Side-chain swaps in a minibinder against a Ysc84 actin-binding domain-containing protein

The target, from an unclassified Candidatus Omnitrophota bacterium, possibly one domain of the full protein: MLKRVLSVLVLAGIASVGFQTTSYADAELDGRIREARLVLNEIMAAPDHSIPEELFAKCKAIAIYPNVLKAGFIIGGRFGKGVVLSKDANGKWGPVAFSTIGGGSWGLQIGGSATDLILVIMNERGMDGLLSSNFKLGADAAVAAGPIGRTADASTDLTLKAGVLAYSRSRGLFAGIALDGAVLTEDNNSNTIYYGKPMTSREILISQSAQIQPSSKELIDTLNDYSARWPQRTGK

The starting design, a 70-residue minibinder: SEEIEKQLDEAFYEYLEEFREINDEFWDYLRENEDNDDEEAFEKYLKKYYKKSRDLEKEYDEEVIEILSQ

The predicted pose of the binder on its target:
Amino acid sequence: MLKRVLSVLVLAGIASVGFQTTSYADAELDGRIREARLVLNEIMAAPDHSIPEELFAKCKAIAIYPNVLKAGFIIGGRFGKGVVLSKDANGKWGPVAFSTIGGGSWGLQIGGSATDLILVIMNERGMDGLLSSNFKLGADAAVAAGPIGRTADASTDLTLKAGVLAYSRSRGLFAGIALDGAVLTEDNNSNTIYYGKPMTSREILISQSAQIQPSSKELIDTLNDYSARWPQRTGK
Amino acid sequence: SEEIEKQLDEAFYEYLEEFREINDEFWDYLRENEDNDDEEAFEKYLKKYYKKSRDLEKEYDEEVIEILSQ
């Protein structure tokens, strides 16, 4: 009787610890998604420096990396953690995948400040690279700071040539950052934790076979709202 | 100190202005060459754009280091 009671308590304790460990990891991933939405809204709140709404309507995918760090203090570490979303065939934003960014040309982080980064994926080369194990910006697809100011009405055809458009915010200001040589890496460990099963970025972003989780719904709705603001152009 | 922070702000604003000029040149190039499908010429210009951006960041980094080492 005592041995059976101890076995039940141990199994319940193990299940409880496992649930709490998964819950902490889910909370961190939920937080990353919430921060991504805050970054997006902050960039869009700057009308003279915001992402043109035409790009939301016409892009293939978006990657958002809150709080990217550059200080040379992490040996072999990551520079930033973020999320990637893509549209389905109907132009609706789908389930989130997790990603990291490292390397590249970056300015110094003054006073411990971080850079918020959004990448807008405009063409198939950028999309194909995003699905690779290691997507090297500037080599696998062209990357440029997105059009702002007098260039803000750049046509979709011009943005397709640039491939990947970067929008970044540092020290409270929208800043362009040279990103050639930066590497985007799919975060399959976070994908597995978040969805409760192994999921690749291709399965999430292209096949869209992952179920949208409650914690990502507000970000997805925000992206759909921004995409809907630009009226469909009949530029025929 | 307030003086160091002011110098850092001034260095950053100057960097932003110079980077904006480099980025404007890139988008001007794309606009002027919209009907040009010479991929070799585009790739050559793209490498120039990356080099200019990288050199500017290096100059900015060096200026920040100098300000902080006062």

Two binder helices lie across the target's strand at V143 to A145, the helical stretch from D157 to A162, and several loops, including S170 to D180. The surface is largely small or nonpolar residues, along with the charged R150, D157, K161, R171 and D180. All structures and effects on binding here are a prediction model's estimates, not measurements.

Each round makes two swaps in the running best, initially the starting design, so an outcome belongs to the pair. Swapped residues are always the binder's, and the residues they contact are the target's.

1. Problem: In helix 2, Y50 rests against G138, V143 and D180 and hydrogen-bonds to the V143 backbone. E57 lies against W106 and hydrogen-bonds to the backbone of W106 and G107. Are Y50A and E57I predicted to disrupt association with the target? Solution: Yes, predicted association is severely disrupted, and the starting design stays. No reliable binding arrangement emerges. Losing a broad ring and two hydrogen-bonding side chains plausibly leaves helix 2 poorly anchored.

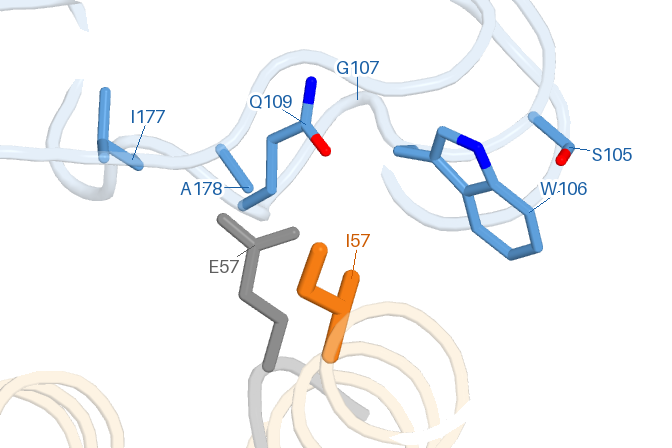
E57I near target S105, W106, G107 and A178, with the old side chain gray, the new one orange and target residues blue. Dashes in these pictures mark polar contacts in a single prediction; some don't hold up in repeat predictions, and the text doesn't count them.

2. Problem: E34 in helix 1 touches L158, makes a backbone hydrogen bond to K161 and sits near the like-charged D157. S53 in helix 2 touches A178. Could E34I and S53T cost the binder some of its modelled grip? Solution: No, the modelled grip tightens, and both swaps carry forward. I34 lies against D157 and L158, while T53 only grazes A178. Binder F12 gains contact with target A175, and binder F42 with target K161. Replacing a repelled acid with a nonpolar group may explain the gain.

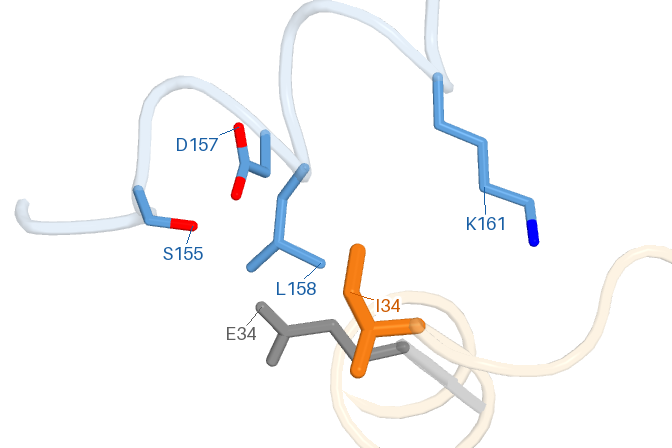
E34I beside target D157, L158 and K161.

3. Problem: D24 in helix 1 rests against R150 and forms a salt bridge with it, and I65 in helix 2 touches L108. Are D24Q and I65W predicted to be harmful or helpful to the complex? Solution: Harmful, by prediction, so neither is kept. Q24 has no lasting target contact, and W65 meets F73 instead of L108. A neutral amide cannot replace the charge pair with R150, a likely part of the cost.

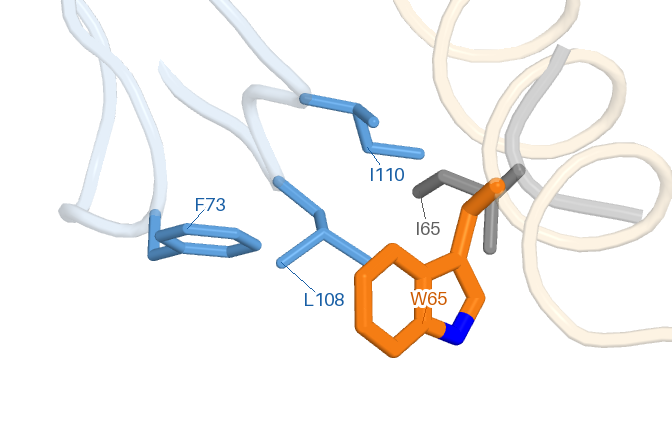
I65W with target F73, L108 and I110.

4. Problem: In helix 1, L16 lies against L173 and A175, and R20 just brushes I148. Classify the L16A, R20Q variant as affinity-enhancing, affinity-reducing or neutral in the model. Solution: Affinity-enhancing in the model, and it becomes the running best. A16 retains only A175, Q20 still brushes I148, and binder F19 loses contact with target A145. These contacts do not explain the gain, though leucine is evidently dispensable at 16.

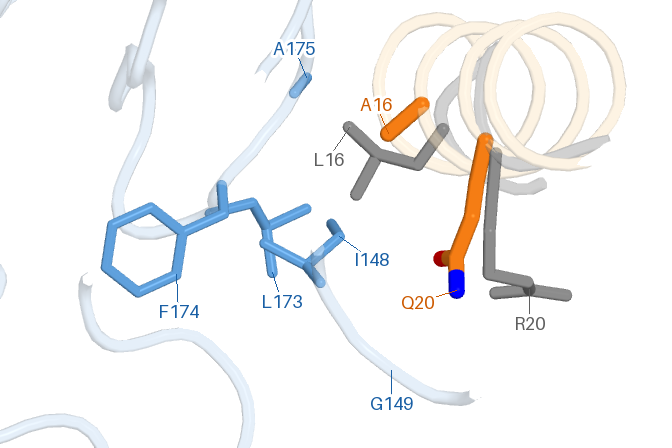
L16A and R20Q near target I148, L173 and A175.

5. Problem: In helix 1, F19 covers G176 and I177, and L30 sits against K161 and A162. Would the F19L, L30I variant be expected to bind better or worse than the running best? Solution: Much worse, as predicted, and it is dropped. The model cannot place the binder with confidence. A flat ring may cover the exposed backbone at glycine better than leucine does, and isoleucine's branching near the backbone may fit poorly at 30.

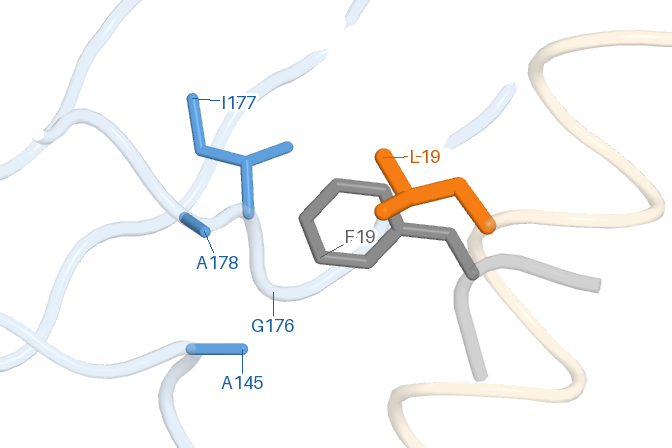
F19L near target A145, G176 and I177.

6. Problem: E17 and Y29, both in helix 1, make no consistent contact with the target. Are E17D and Y29W predicted to disrupt association? Solution: No, predicted association is promoted, and both are kept. Neither new residue engages the target, but binder L30 gains target L158, and binder I34 touches target K161. That lysine also trades a backbone hydrogen bond with binder N36 for a salt bridge with binder E39. The benefit seems indirect, perhaps a small resettling of the helices.

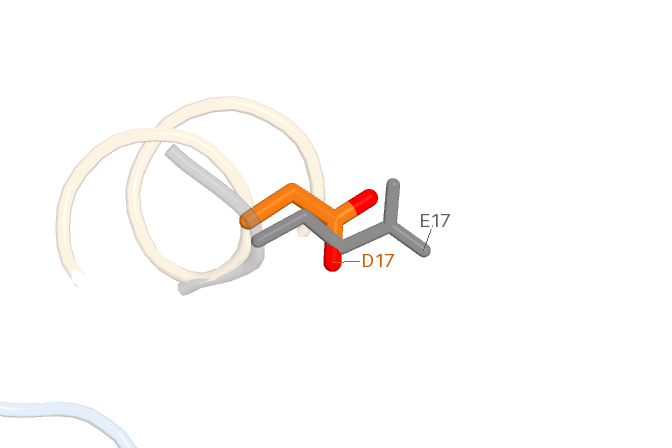
E17D, with no target residue close enough to be drawn.

7. Problem: R31 in helix 1 leans on L158, and F42 in helix 2 touches A142 and K161. Could R31N and F42Y cost the binder some of its modelled grip? Solution: Yes, the modelled grip loosens, and the running best stands. N31 still touches L158. Y42 keeps K161 and hydrogen-bonds to its backbone but leaves A142, and binder E57 stops packing against target A178. The new bond may not repay the lost nonpolar contact.

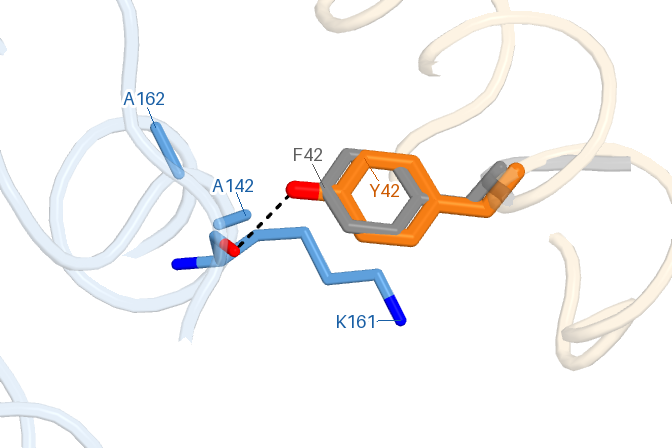
F42Y with target A142, K161 and A162.

8. Problem: D24 forms a salt bridge with R150, while Y50 spans G138, V143 and D180 and hydrogen-bonds to the V143 backbone. Are D24E and Y50R predicted to be harmful or helpful to the complex? Solution: Very harmful in the prediction, so both are discarded. E24 keeps the bridge and lies against R150 and T151. R50 forms a salt bridge with D180 and hydrogen-bonds to the G138 backbone, but loses V143. Charge pairing seems a poor substitute for tyrosine's fit against the strand.

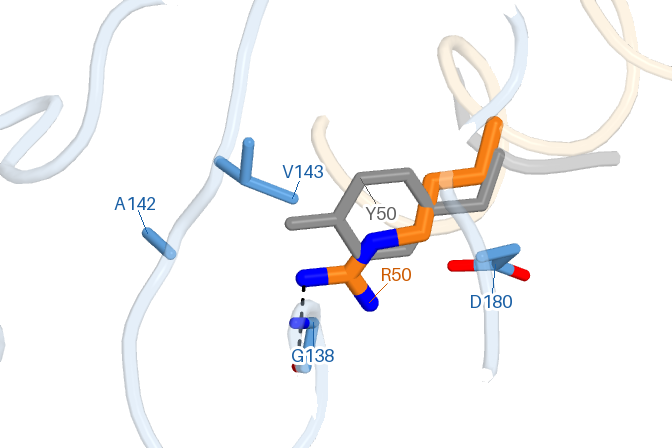
Y50R with target G138, V143 and D180.

9. Problem: Y15 in helix 1 hydrogen-bonds to the G176 backbone, and F42 rests on A142 and K161. Classify the predicted effect of Y15M with F42I as affinity-enhancing, affinity-reducing or neutral. Solution: Strongly affinity-reducing in the model, and the pair is not kept. No dependable placement is found. Methionine lacks tyrosine's hydroxyl, and isoleucine may be too short to span both partners of F42.

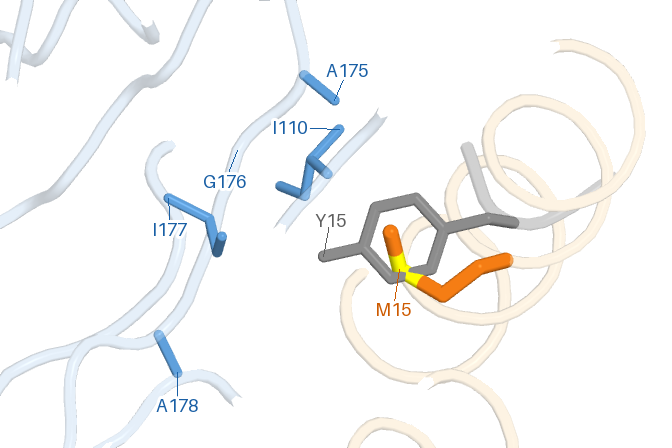
Y15M near target A175, G176 and I177.

10. Problem: In helix 2, T53 grazes A178 and D61 grazes L108. Would the T53F, D61M variant be expected to bind better or worse than the running best? Solution: Far worse, the model predicts, so nothing carries forward. Yet F53 presses on A178, M61 reaches I110, and binder F19 gains target A145 and A175. The added contacts do not explain the drop. Possibly a ring crowds a place suited to serine or threonine.

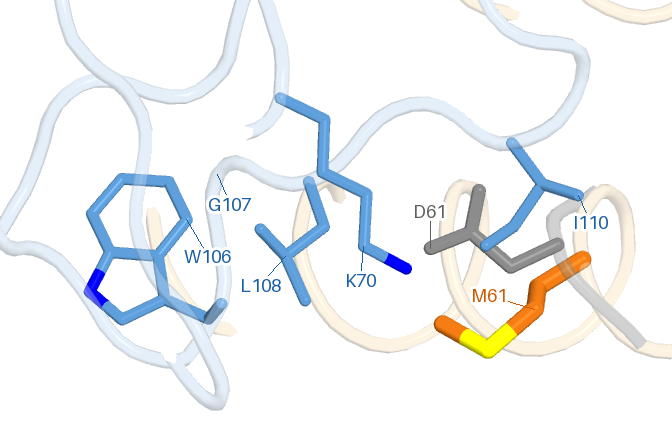
D61M near target K70, L108 and I110.

11. Problem: D24 pairs with R150, and E57 now lies against A178 and hydrogen-bonds to its backbone. Are D24E and E57K predicted to disrupt association? Solution: Yes, predicted association is disrupted, and the running best is unchanged. E24 touches R150 but this time forms no salt bridge, and K57 only skims S105, W106, G107 and Q109. Losing both polar links is the likely cost. Unlike glutamate, lysine cannot accept a hydrogen bond from a backbone amide.

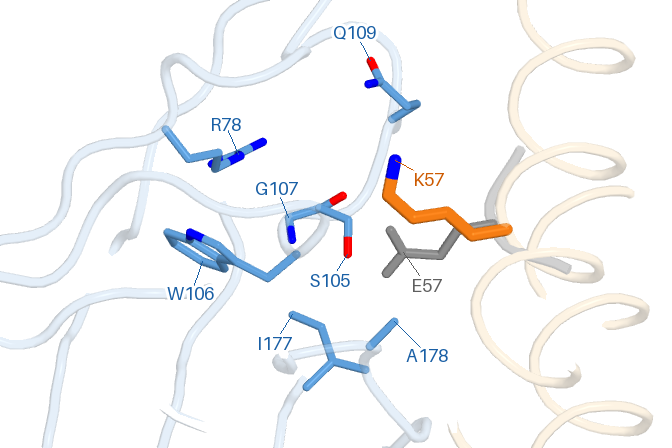
E57K near target S105, W106, G107, Q109 and A178.

12. Problem: F26 in helix 1 covers A144 and A162, and R54 in helix 2 lies against D180 in a salt bridge. Could F26W and R54I cost the binder some of its modelled grip? Solution: Yes, the modelled grip loosens, and neither swap stays. W26 keeps only A144, I54 hardly reaches A178 or D180, and binder E39 loses its bridge to target K161. The missing charge pairs and the larger ring's poorer fit could each contribute.

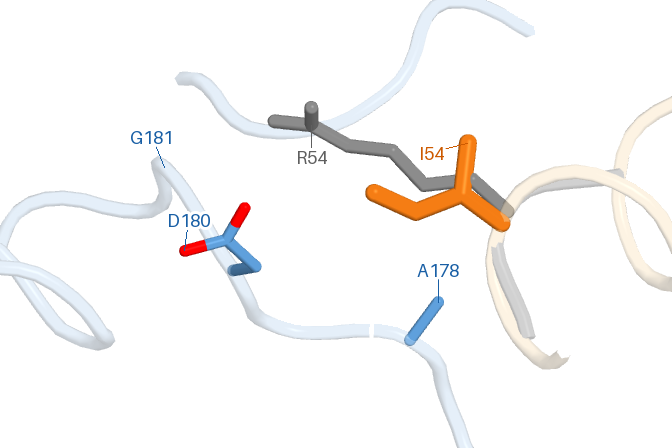
R54I near target A178, D180 and G181.

13. Problem: D9 in helix 1 forms a salt bridge with R171, and I65 now makes only slight contact, with I110. Are D9A and I65V predicted to be harmful or helpful to the complex? Solution: Harmful, as modelled, and both are set aside. A9 merely brushes R171, and V65 brushes L108. Since position 65 has little contact to lose, the broken bridge is the likelier cause.

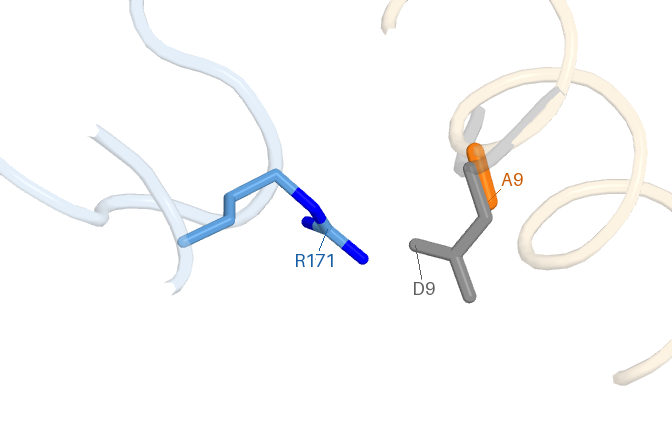
D9A beside target R171.

14. Problem: In helix 2, E39 forms a salt bridge with K161, and L46 sits on A142. Classify the E39K, L46Y variant as affinity-enhancing, affinity-reducing or neutral in the model. Solution: Sharply affinity-reducing by prediction, leaving the running best in place. The model settles on no convincing complex. Lysine at 39 would turn attraction to K161 into repulsion, and tyrosine may be too bulky over A142.

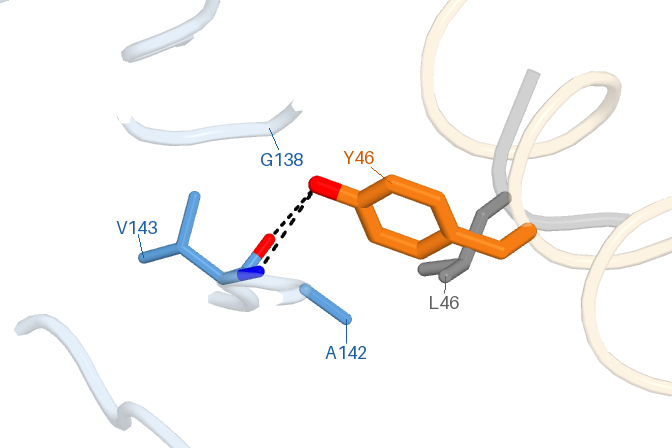
L46Y near target G138, A142 and V143.

15. Problem: Y15 hydrogen-bonds to the G176 backbone, and R54 rests on D180 and pairs with its charge. Would the Y15I, R54K variant be expected to bind better or worse than the running best? Solution: Much worse in the prediction, and it is dropped. K54 preserves both interactions with D180, but I15 loses touch with the target. Binder F19 leaves target I177, binder N23 loses its bond to target A145, and binder E57 shifts from target A178 to W106 and G107. Together with round 9, this suggests that Y15 helps hold the binder in register.

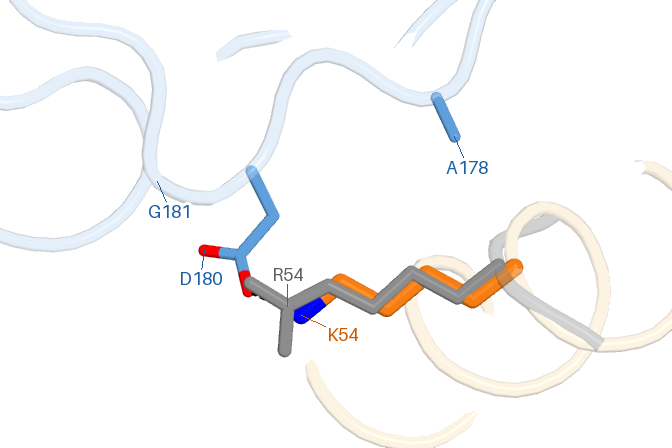
R54K near target A178, D180 and G181.

16. Problem: Q20 now rests on I148, and Y50 touches G138, V143 and D180, with a hydrogen bond to the V143 backbone. Are Q20E and Y50I predicted to disrupt association? Solution: Yes, predicted association is badly disrupted, and neither is kept. No trustworthy placement results. As in rounds 1 and 8, a large drop accompanies the loss of Y50, suggesting that nonpolar bulk cannot replace its ring and hydroxyl. A new charge beside I148 may add to the cost.

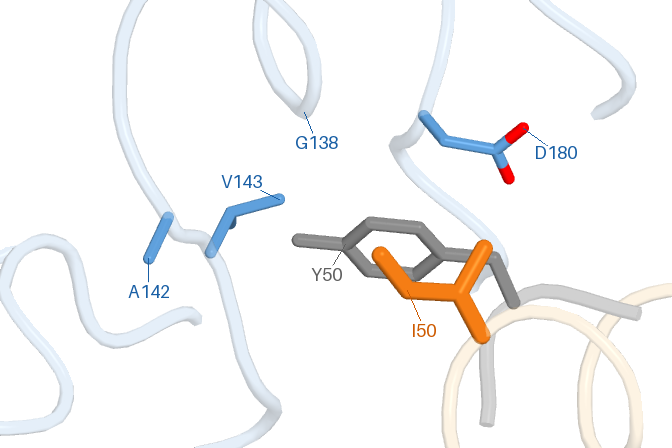
Y50I near target G138, V143 and D180.

17. Problem: In helix 1, L8 grazes R171, while N23 touches A145 and hydrogen-bonds to the backbone of A145 and G146. Could L8F and N23S cost the binder some of its modelled grip? Solution: No, the modelled grip stays about as before, and the running best is retained. F8 makes no stable contact, and S23 only brushes A145. The bonds from N23 appear expendable, perhaps because backbone hydrogen bonds to water can partly replace them.

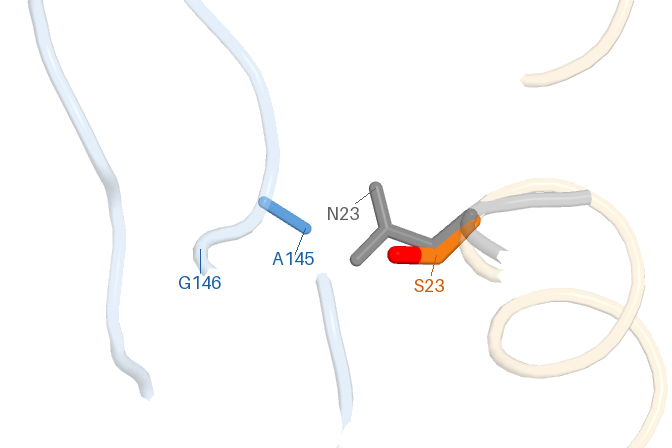
N23S beside target A145 and G146.

18. Problem: I34 lies against L158 and K161, and E57 touches A178 and hydrogen-bonds to its backbone. Are I34K and E57I predicted to be harmful or helpful to the complex? Solution: Very harmful, as computed, so both are discarded. K34 scarcely touches its former partners, and I57 rests on I177 and A178 without the hydrogen bond. Binder L30 and R31 leave target L158, and binder E39 loses its bridge to target K161. New backbone bonds, from binder N36 to target K161 and binder D61 to target L108, do not compensate. Repulsion between K34 and K161 may unsettle this patch.

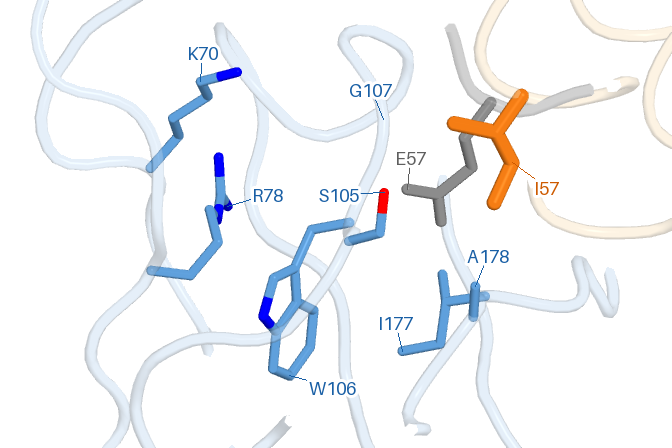
E57I near target W106, G107, I177 and A178.

The best design overall comes from round 6. It carries L16A, E17D, R20Q, Y29W, E34I and S53T, has a confidently modelled interface, and is predicted to bind far better than the start.

Its sequence: SEEIEKQLDEAFYEYADEFQEINDEFWDWLRENIDNDDEEAFEKYLKKYYKKTRDLEKEYDEEVIEILSQ

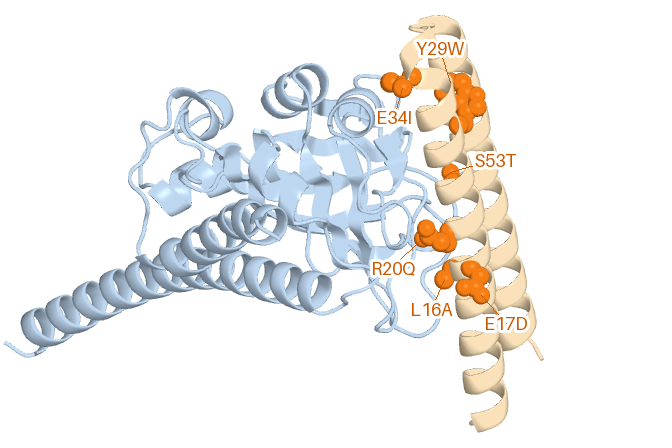
The final complex, with the target pale blue, the binder pale orange and side chains that differ from the start as orange spheres.

What this target wants from a binder has to be inferred from paired swaps, but the predictions favor aromatic side chains over its small residues and exposed backbone. The best-supported are binder Y50 against target V143 and binder Y15 at target G176, each hydrogen-bonded to the backbone. Phenylalanine is favored at binder positions 19, 26 and 42, and leucine at 30 and 46. Binder W27 reaches widely, from target A145 to L165, though no round tests it.

Around this core, the predictions favor complementary charges: binder D9 with target R171, D24 with R150, E39 with K161, and R54 with D180. They also favor binder E57 bonding to target backbone, a nonpolar residue at binder position 34 beside target L158, and small residues at binder positions 16 and 53. They disfavor replacing the tyrosines at 15 and 50, placing like charges near target D157 or K161, and adding bulk at binder positions 26, 46 or 53 merely to make more contact.